# Side-chain swaps in a minibinder against a bacterial immunity protein

The target is an immunity protein from Gammaproteobacteria.

Target sequence: MIDFKAMIEKERVYDVVSFFAGCTKGIGYPQLDNFFVRYRFNVVSNGELSKVFDEMLRDGVVNFGNKMLVIKGPNWKEPKFVTEKKYGIS

Starting binder sequence: MTIKELFKELVRDLKAANTEEERQAAIAKAKKKHDKMGKHPIFFDHMAKWAQYFVLATRDEPEIDEELLDDQASSMEKVAEKFQEAQ

This is the structural model for those sequences.
């Protein structure tokens, strides 16, 4: 069981987005946005999420799949907290 | 006019735009309408960016998937409620 609240609160927006894009089948953009709205609203309301996500799209770290699915891009790299198996990640 | 209707209108205008000037005009038009609704100004920037992502994510499709658009617009409307609650 992954502690999404702790992960989203403690890690960089960039690394959290990378984590979700790297999940099996990725994440829908509305669900990604809702995770931040729910657990770290200030990065949504201050524009940081949009700014970081734009940069990640531009840099090929993430991409859009079918029907606004957020998936790995060609320059995607596993976030360090995933490799370290933090927050209940196996 | 509702946030859901405004979002759909912006998406349609952005999808039809062929130049950056036309895209900025679509955003400005939507902002004027949003300003008249008395809603949170920062929410508009979030909605406009989401509409741009919709257009980017669907760029290879010649016609808008109306079911997808409606689903996204409903999600955007729920986010608007969160901005209102955060005031």
């Amino acid at each position: 069981m992954i502690d999404f609240k702790a992960m989203i609160e403690k890690e960089r927006v960039y690394d959290v987005v990378s984590f979700f894009a790297g999940c099996t089948k990725g994440i829908g953009y509305p669900q990604l946005d809702n995770f931040f709205v729910r657990y770290r609203f200030n990065v949504v309301s201050n524009g940081e999420l949009s700014k970081v996500f734009d940069e990640m799209l531009r840099d090929g770290v993430v991409n859009f799949g079918n029907k606004m699915l957020v998936i790995k891009g060609p320059n995607w790299k596993e976030p360090k907290f995933v490799t370290e198996k933090k927050y209940g990640i196996s | 006019m509702t946030i859901k209707e405004l979002f759909k209108e912006l998406v349609r205008d952005l999808k039809a735009a062929n130049t950056e000037e036309e895209r900025q005009a679509a955003i400005a038009k939507a902002k004027k309408k949003h300003d008249k609704m008395g809603k949170h100004p920062i929410f508009f920037d979030h909605m406009a960016k989401w509409a741009q992502y919709f257009v980017l994510a669907t760029r290879d499709e010649p016609e808008i998937d109306e079911e997808l658009l409606d689903d996204q617009a409903s999600s955007m409307e729920k986010v608007a409620e969160k901005f209102q609650e955060a005031q």

All structures and outcomes described here are computed predictions, and none has been tested in the laboratory.

## Helices 3 and 4 and the edges of the interface

The first candidate carries T58->I in helix 3 of the binder, where the threonine has no stable contact with the target. Predicted affinity is far lower, so the starting design remains the parent sequence, the one on which new swaps are made. The isoleucine does not engage the target either, and the contacts leave this loss unexplained.

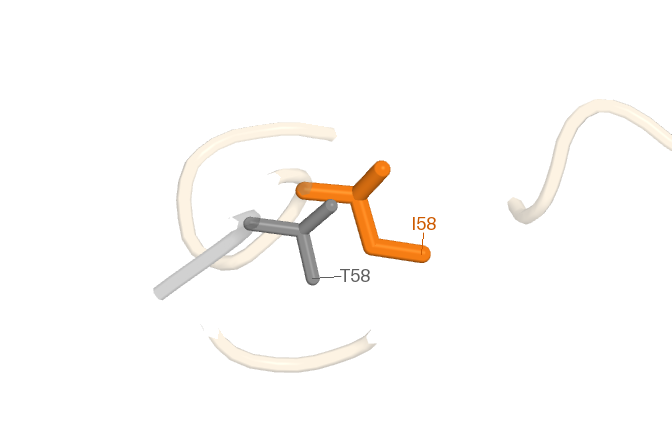
T58->I, with the old side chain in gray and the new one in orange; target residues, blue in other close-ups, are too distant to be drawn. The close-ups each come from a single predicted structure, whose polar contacts are dashed; the text follows the consensus of the predictions, so the two can differ.

In binder helix 4, A86->S replaces an alanine that rests against the target's F41. Predicted affinity is about the same, and the swap is not kept. Serine still touches F41, which suggests that this contact tolerates a small polar group without profiting from it.

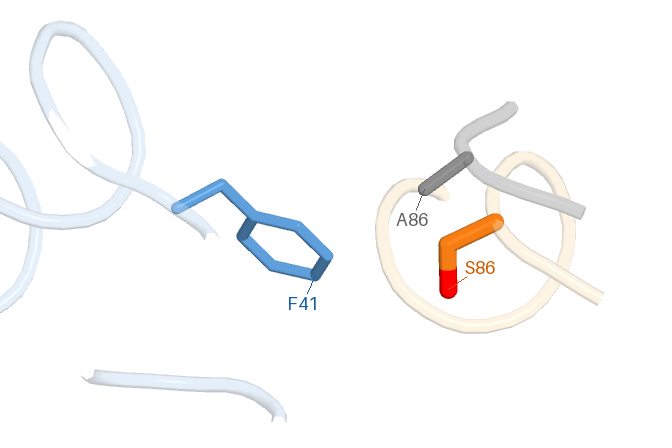
A86->S beside target residue F41.

The next candidate combines A28->E + S75->Y. A28, in binder helix 2, makes no lasting contact with the target, while S75, in helix 4, only grazes the target's P30. The result is a predicted loss, and both swaps are dropped. The tyrosine lies against target D33 and N34, hydrogen bonding to D33 and to the backbone of N34, but binder H46 loses touch with target V44. This candidate alone cannot show which swap is responsible.

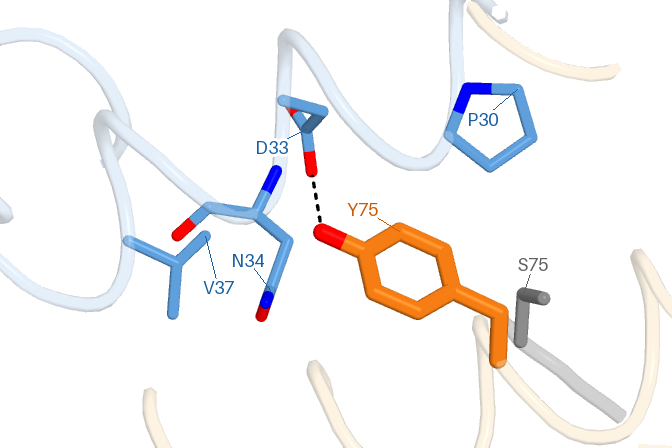
S75->Y with target residues P30, D33, N34 and V37.

K82->M changes a helix 4 lysine that leans on the target's V37. Predicted affinity is lower, so the lysine stays. Methionine also reaches V37, while binder Y53 no longer sits snugly against target D54. The carbon chain of lysine may already supply the nonpolar contact needed here, leaving little to gain from removing its charge.

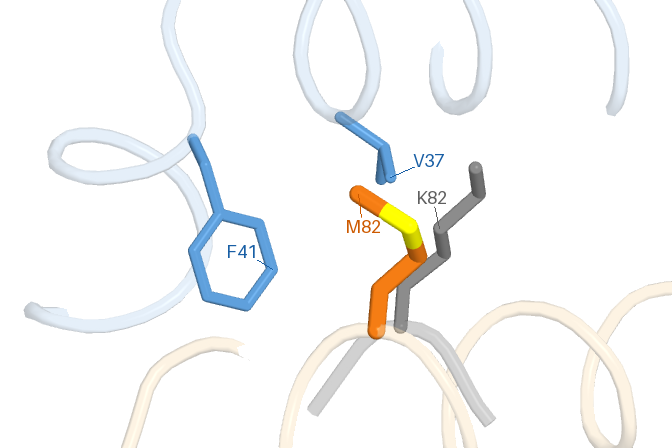
K82->M near target residues V37 and F41.

Back in helix 3, I42->L alters a residue that just brushes the target's S45. This brings a predicted gain, and L42 becomes part of the parent sequence. Leucine is just as marginal a partner for S45, but binder K49 now settles against target S50. Leucine generally suits a helix better than the β-branched isoleucine, so the benefit may come from how helix 3 is seated.

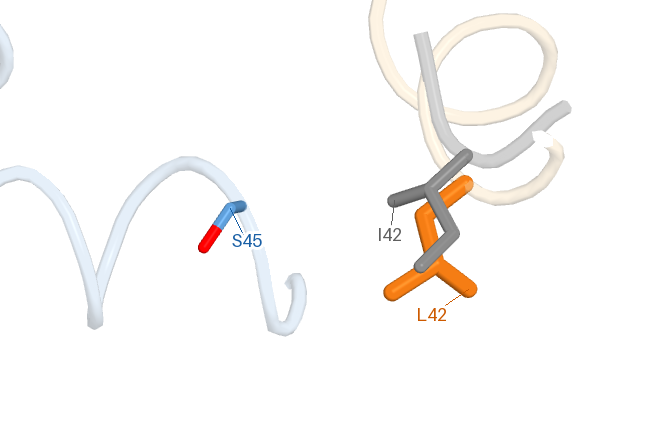
I42->L next to target residue S45.

## The nonpolar surfaces around target F64, F41 and P30

Y53->Q replaces a well-connected residue of binder helix 3. The tyrosine nestles among the target's Y29, F53, D54, L57 and F64, and it hydrogen bonds to D54 and to the backbone of target S50. The predicted loss is large, and the parent sequence stands. Glutamine keeps a hydrogen bond to D54 and still touches F53 and F64, but gives up the rest. A slim polar side chain apparently cannot fill the space that the ring occupies.

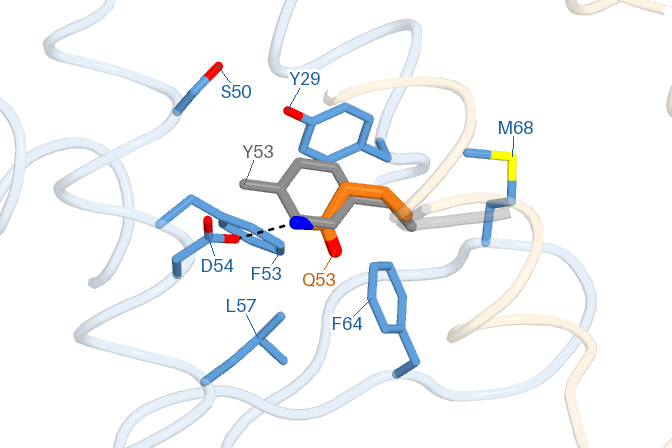
Y53->Q among target residues Y29, S50, F53, D54, L57, F64 and M68.

One helical turn along, A57->V enlarges a binder residue whose methyl group meets the target's F64 and M68. Predicted affinity falls, and alanine is retained. Valine has the same partners, but nearby contacts suffer: binder K49 leaves target S50, binder Y53 loses its hydrogen bond to the S50 backbone, and binder F54 parts from M68. The extra bulk probably wedges helix 3 away from the target.

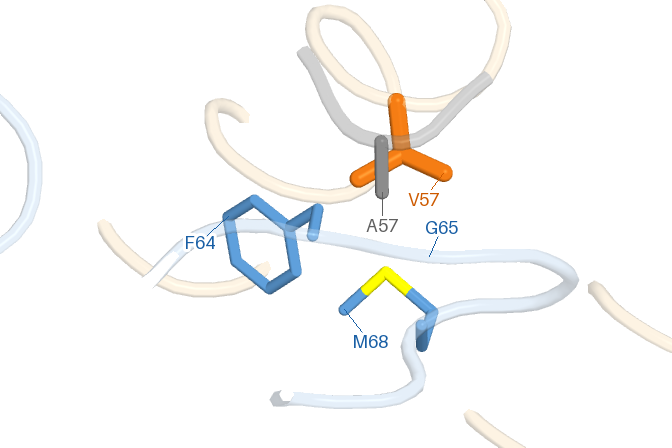
A57->V facing target residues F64, G65 and M68.

In helix 4, F83->M exchanges a ring that lies across the target's F41, V44 and S45. Predicted affinity is much lower, and the swap is set aside. Methionine reaches the same residues, although binder A86 loses contact with F41. Having the same partners need not mean having the same fit, and a flexible chain likely covers this patch less well than a broad, rigid ring.

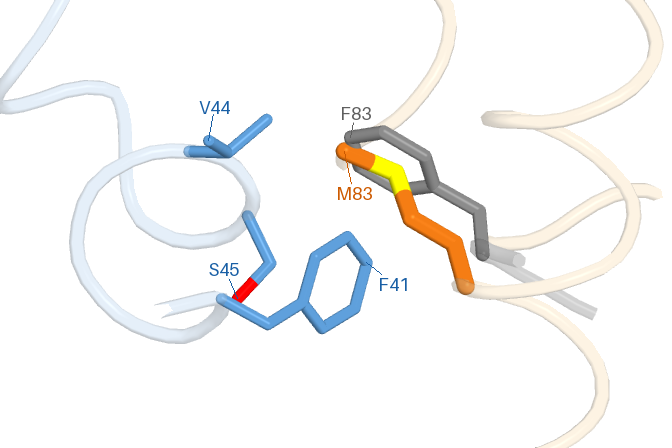
F83->M against target residues F41, V44 and S45.

Q72->V lies earlier in helix 4, where the glutamine of the parent sequence touches the target's M68. Predicted affinity is higher, and V72 is carried forward with L42. Valine contacts target P30 as well as M68, while binder Y53 slips away from target L57. Proline and methionine offer mostly nonpolar surface, which plausibly suits a compact hydrophobic side chain better than an amide.

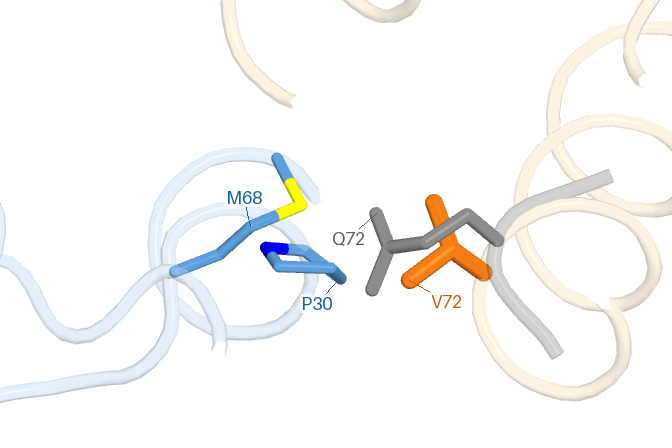
Q72->V with target residues P30 and M68.

S75->Y now appears by itself, again replacing the helix 4 serine that skims the target's P30. The outcome is a predicted loss, so serine stays. As before, tyrosine presses against target D33 and N34 and hydrogen bonds to D33 and the N34 backbone. Binder W50 and K82 pick up target M68 and F41, respectively, but binder K49 loses target S50 and binder V72 loses M68. Making room for the ring may shift the binder at a cost that the new bonds do not repay.

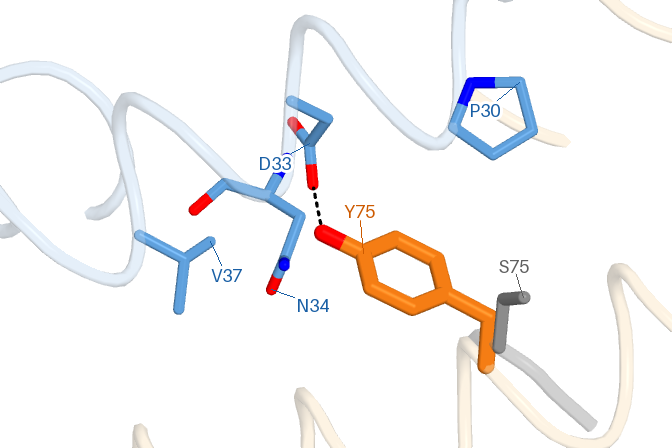
S75->Y beside target residues P30, D33, N34 and V37.

A86->L puts a larger nonpolar side chain where the binder's alanine meets target F41. Predicted affinity is essentially unchanged, and the parent sequence keeps alanine. Leucine maintains the F41 contact, and binder K82 now touches that ring too. With alanine, serine and leucine faring alike, this position near the end of the chain seems permissive.

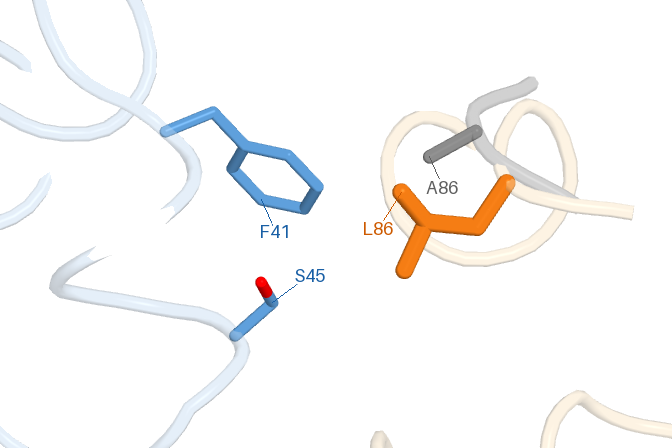
A86->L near target residues F41 and S45.

F83->V returns to the helix 4 phenylalanine that spans the target's F41, V44 and S45. A large predicted loss follows, and the candidate is discarded. Valine reaches only F41, and a new hydrogen bond from binder W50 to target D33 does not compensate. Nonpolar character seems insufficient when the side chain is too short to cover the patch.

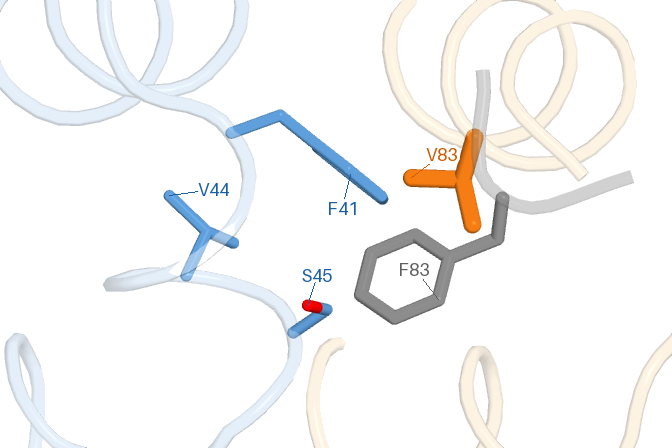
F83->V with target residues F41, V44 and S45.

## The target's K67 loop and the scaffold behind the interface

In L56->R + L68->K, two binder leucines become positively charged. L56, in helix 3, rests on the target's F64, and L68, in helix 4, lies along K67 in a target loop. Predicted affinity drops sharply, and neither swap is kept.

The arginine touches target L57 and F64, while the lysine meets target M68 and hydrogen bonds to the K67 backbone. Along helix 4, binder S75 gains a hydrogen bond to target N34, and binder V79 and K82 reach target V37 and F41, respectively. Meanwhile, binder K49 separates from target S50, and binder V72 from M68. Placing charges against nonpolar surface and near the positive K67 is a likely cost, though it cannot be assigned to either swap.

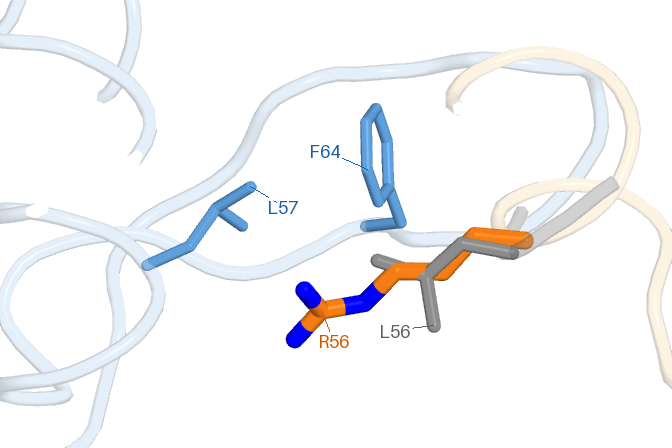
L56->R next to target residues L57 and F64.

V11->A trims a residue in binder helix 1 that has no persistent contact with the target. Predicted affinity holds about level, and the parent sequence is left as it is. Alanine also stays clear of the target, and the fold presumably absorbs the smaller side chain.

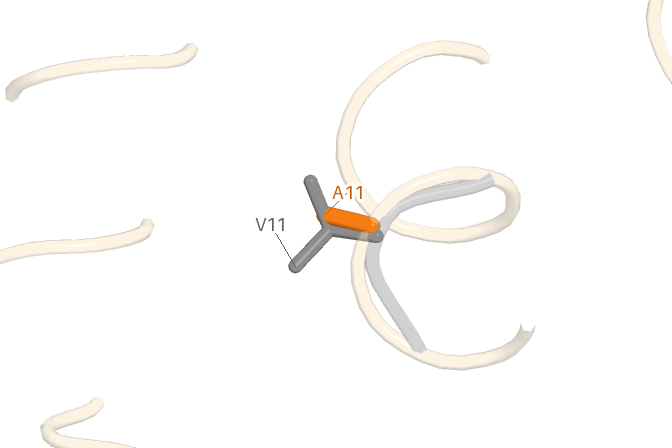
V11->A, with no target residue near enough to be drawn.

## The target's helical face, from Y29 to D54

F83->T places a small polar residue where the binder's ring covers target F41, V44 and S45. Predicted affinity is far lower, so phenylalanine remains. Like valine, threonine retains only F41, and binder W50 again forms a hydrogen bond to target D33. Taken together, the methionine, valine and threonine candidates suggest that this site depends on the size and flat shape of the ring.

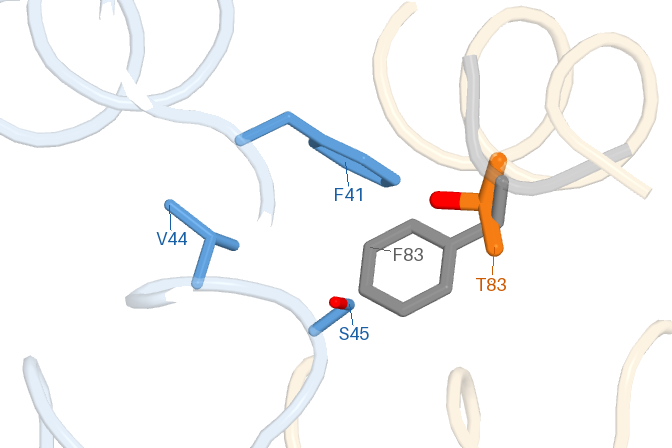
F83->T facing target residues F41, V44 and S45.

Y53->I revisits the helix 3 tyrosine, which now contacts the target's Y29, F53, D54 and F64 and hydrogen bonds to D54 and the S50 backbone. The candidate shows a large predicted loss and is not adopted. Isoleucine preserves contact with the aromatic Y29, F53 and F64, but loses D54 and the hydrogen bonds. Glutamine offers polarity and isoleucine offers nonpolar bulk, yet the site appears to need both, as tyrosine provides.

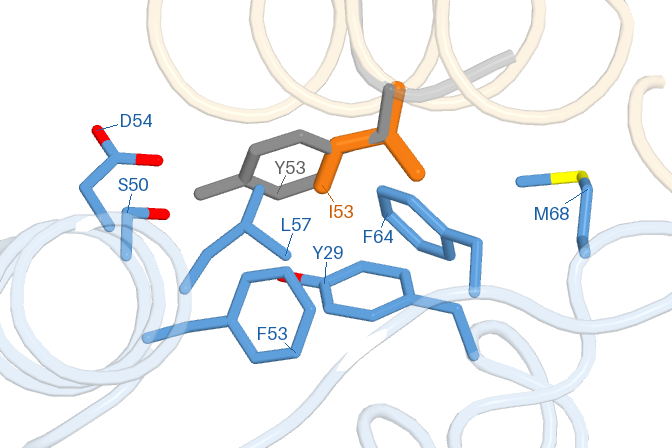
Y53->I surrounded by target residues Y29, S50, F53, D54, L57, F64 and M68.

W50->M + A86->L changes both contacting helices of the binder. W50, in helix 3, lies against the target's Y29, P30 and D33, and A86, in helix 4, touches target F41. The pair yields a predicted gain, and both swaps enter the parent sequence.

Methionine keeps Y29 and D33 but releases P30, and leucine stays on F41. Binder Y53 now fits against target S50, binder D65 forms a salt bridge with target K67, and binder S75 hydrogen bonds to target N34, although binder V72 loses target M68. Because A86->L alone makes little difference to the same parent sequence, the gain probably comes from W50->M or from the combination. A slimmer, flexible side chain may let its neighbors settle closer to the target.

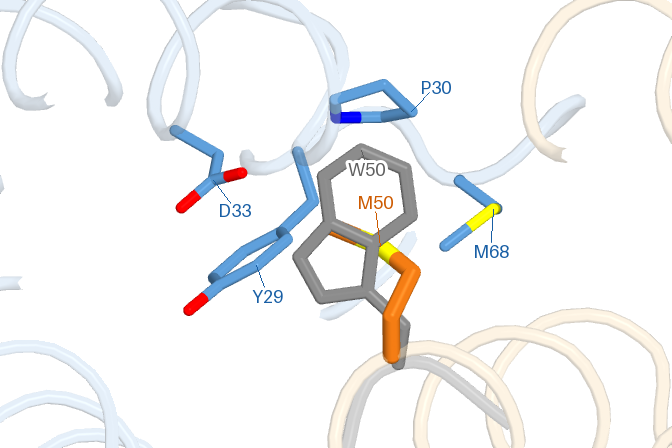
W50->M with target residues Y29, P30, D33 and M68.

V72->Y introduces a ring in helix 4 where valine now touches only the target's P30. Predicted affinity is lower, and valine is kept. Tyrosine contacts both P30 and target M68, but the hydrogen bond between binder S75 and target N34 disappears. Since valine outperforms both glutamine and tyrosine, the position seems to prefer a side chain that is compact as well as nonpolar.

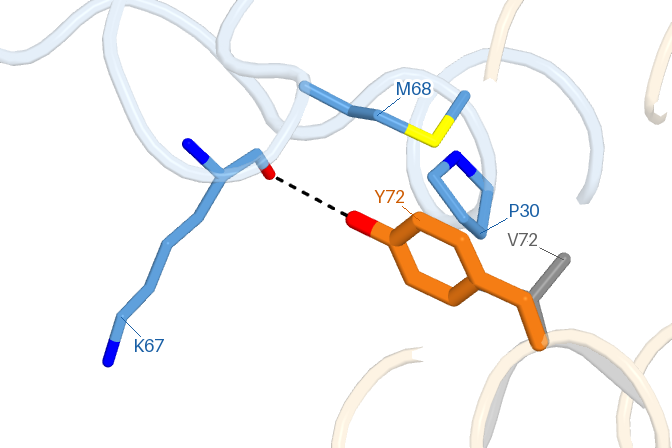
V72->Y near target residues P30, K67 and M68.

## The interface as a whole

The best design of the series carries I42->L + W50->M + Q72->V + A86->L. Its predicted affinity is far higher than that of the starting design, and its interface is modelled with confidence.

Final binder sequence: MTIKELFKELVRDLKAANTEEERQAAIAKAKKKHDKMGKHPLFFDHMAKMAQYFVLATRDEPEIDEELLDDVASSMEKVAEKFQELQ

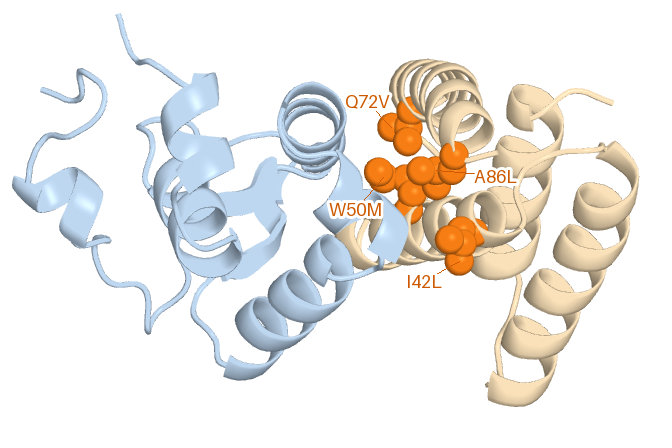
The final complex, with the target in pale blue, the binder in pale orange and the side chains that differ from the start as orange spheres.

The predictions favor a binder anchored by two aromatic residues. Tyrosine at binder position 53 sits among the target's Y29, F53 and F64 while hydrogen bonding to D54 and the S50 backbone. Phenylalanine at position 83 covers the target's F41, V44 and S45. Every replacement tried at either anchor brings a large predicted loss.

Around these anchors, the favored binder residues are alanine at 57 against target F64 and M68, valine at 72 against P30, serine at 75 beside N34, and lysine at 82 along V37 and F41. Leucine is preferred at 42, and so is methionine at 50, at least alongside leucine at the otherwise tolerant position 86. The final model also has a hydrogen bond from binder H46 to target D33 and salt bridges from binder K49 and D65 to target D54 and K67, respectively, though no candidate tests their importance.

The predictions argue against added bulk at binder positions 57 and 75, tyrosine at 72, positive charges at 56 and 68 together, and isoleucine at 58. Several candidates add contacts and still have lower predicted affinity, so a new contact seems worthwhile only when the rest of the interface can accommodate it.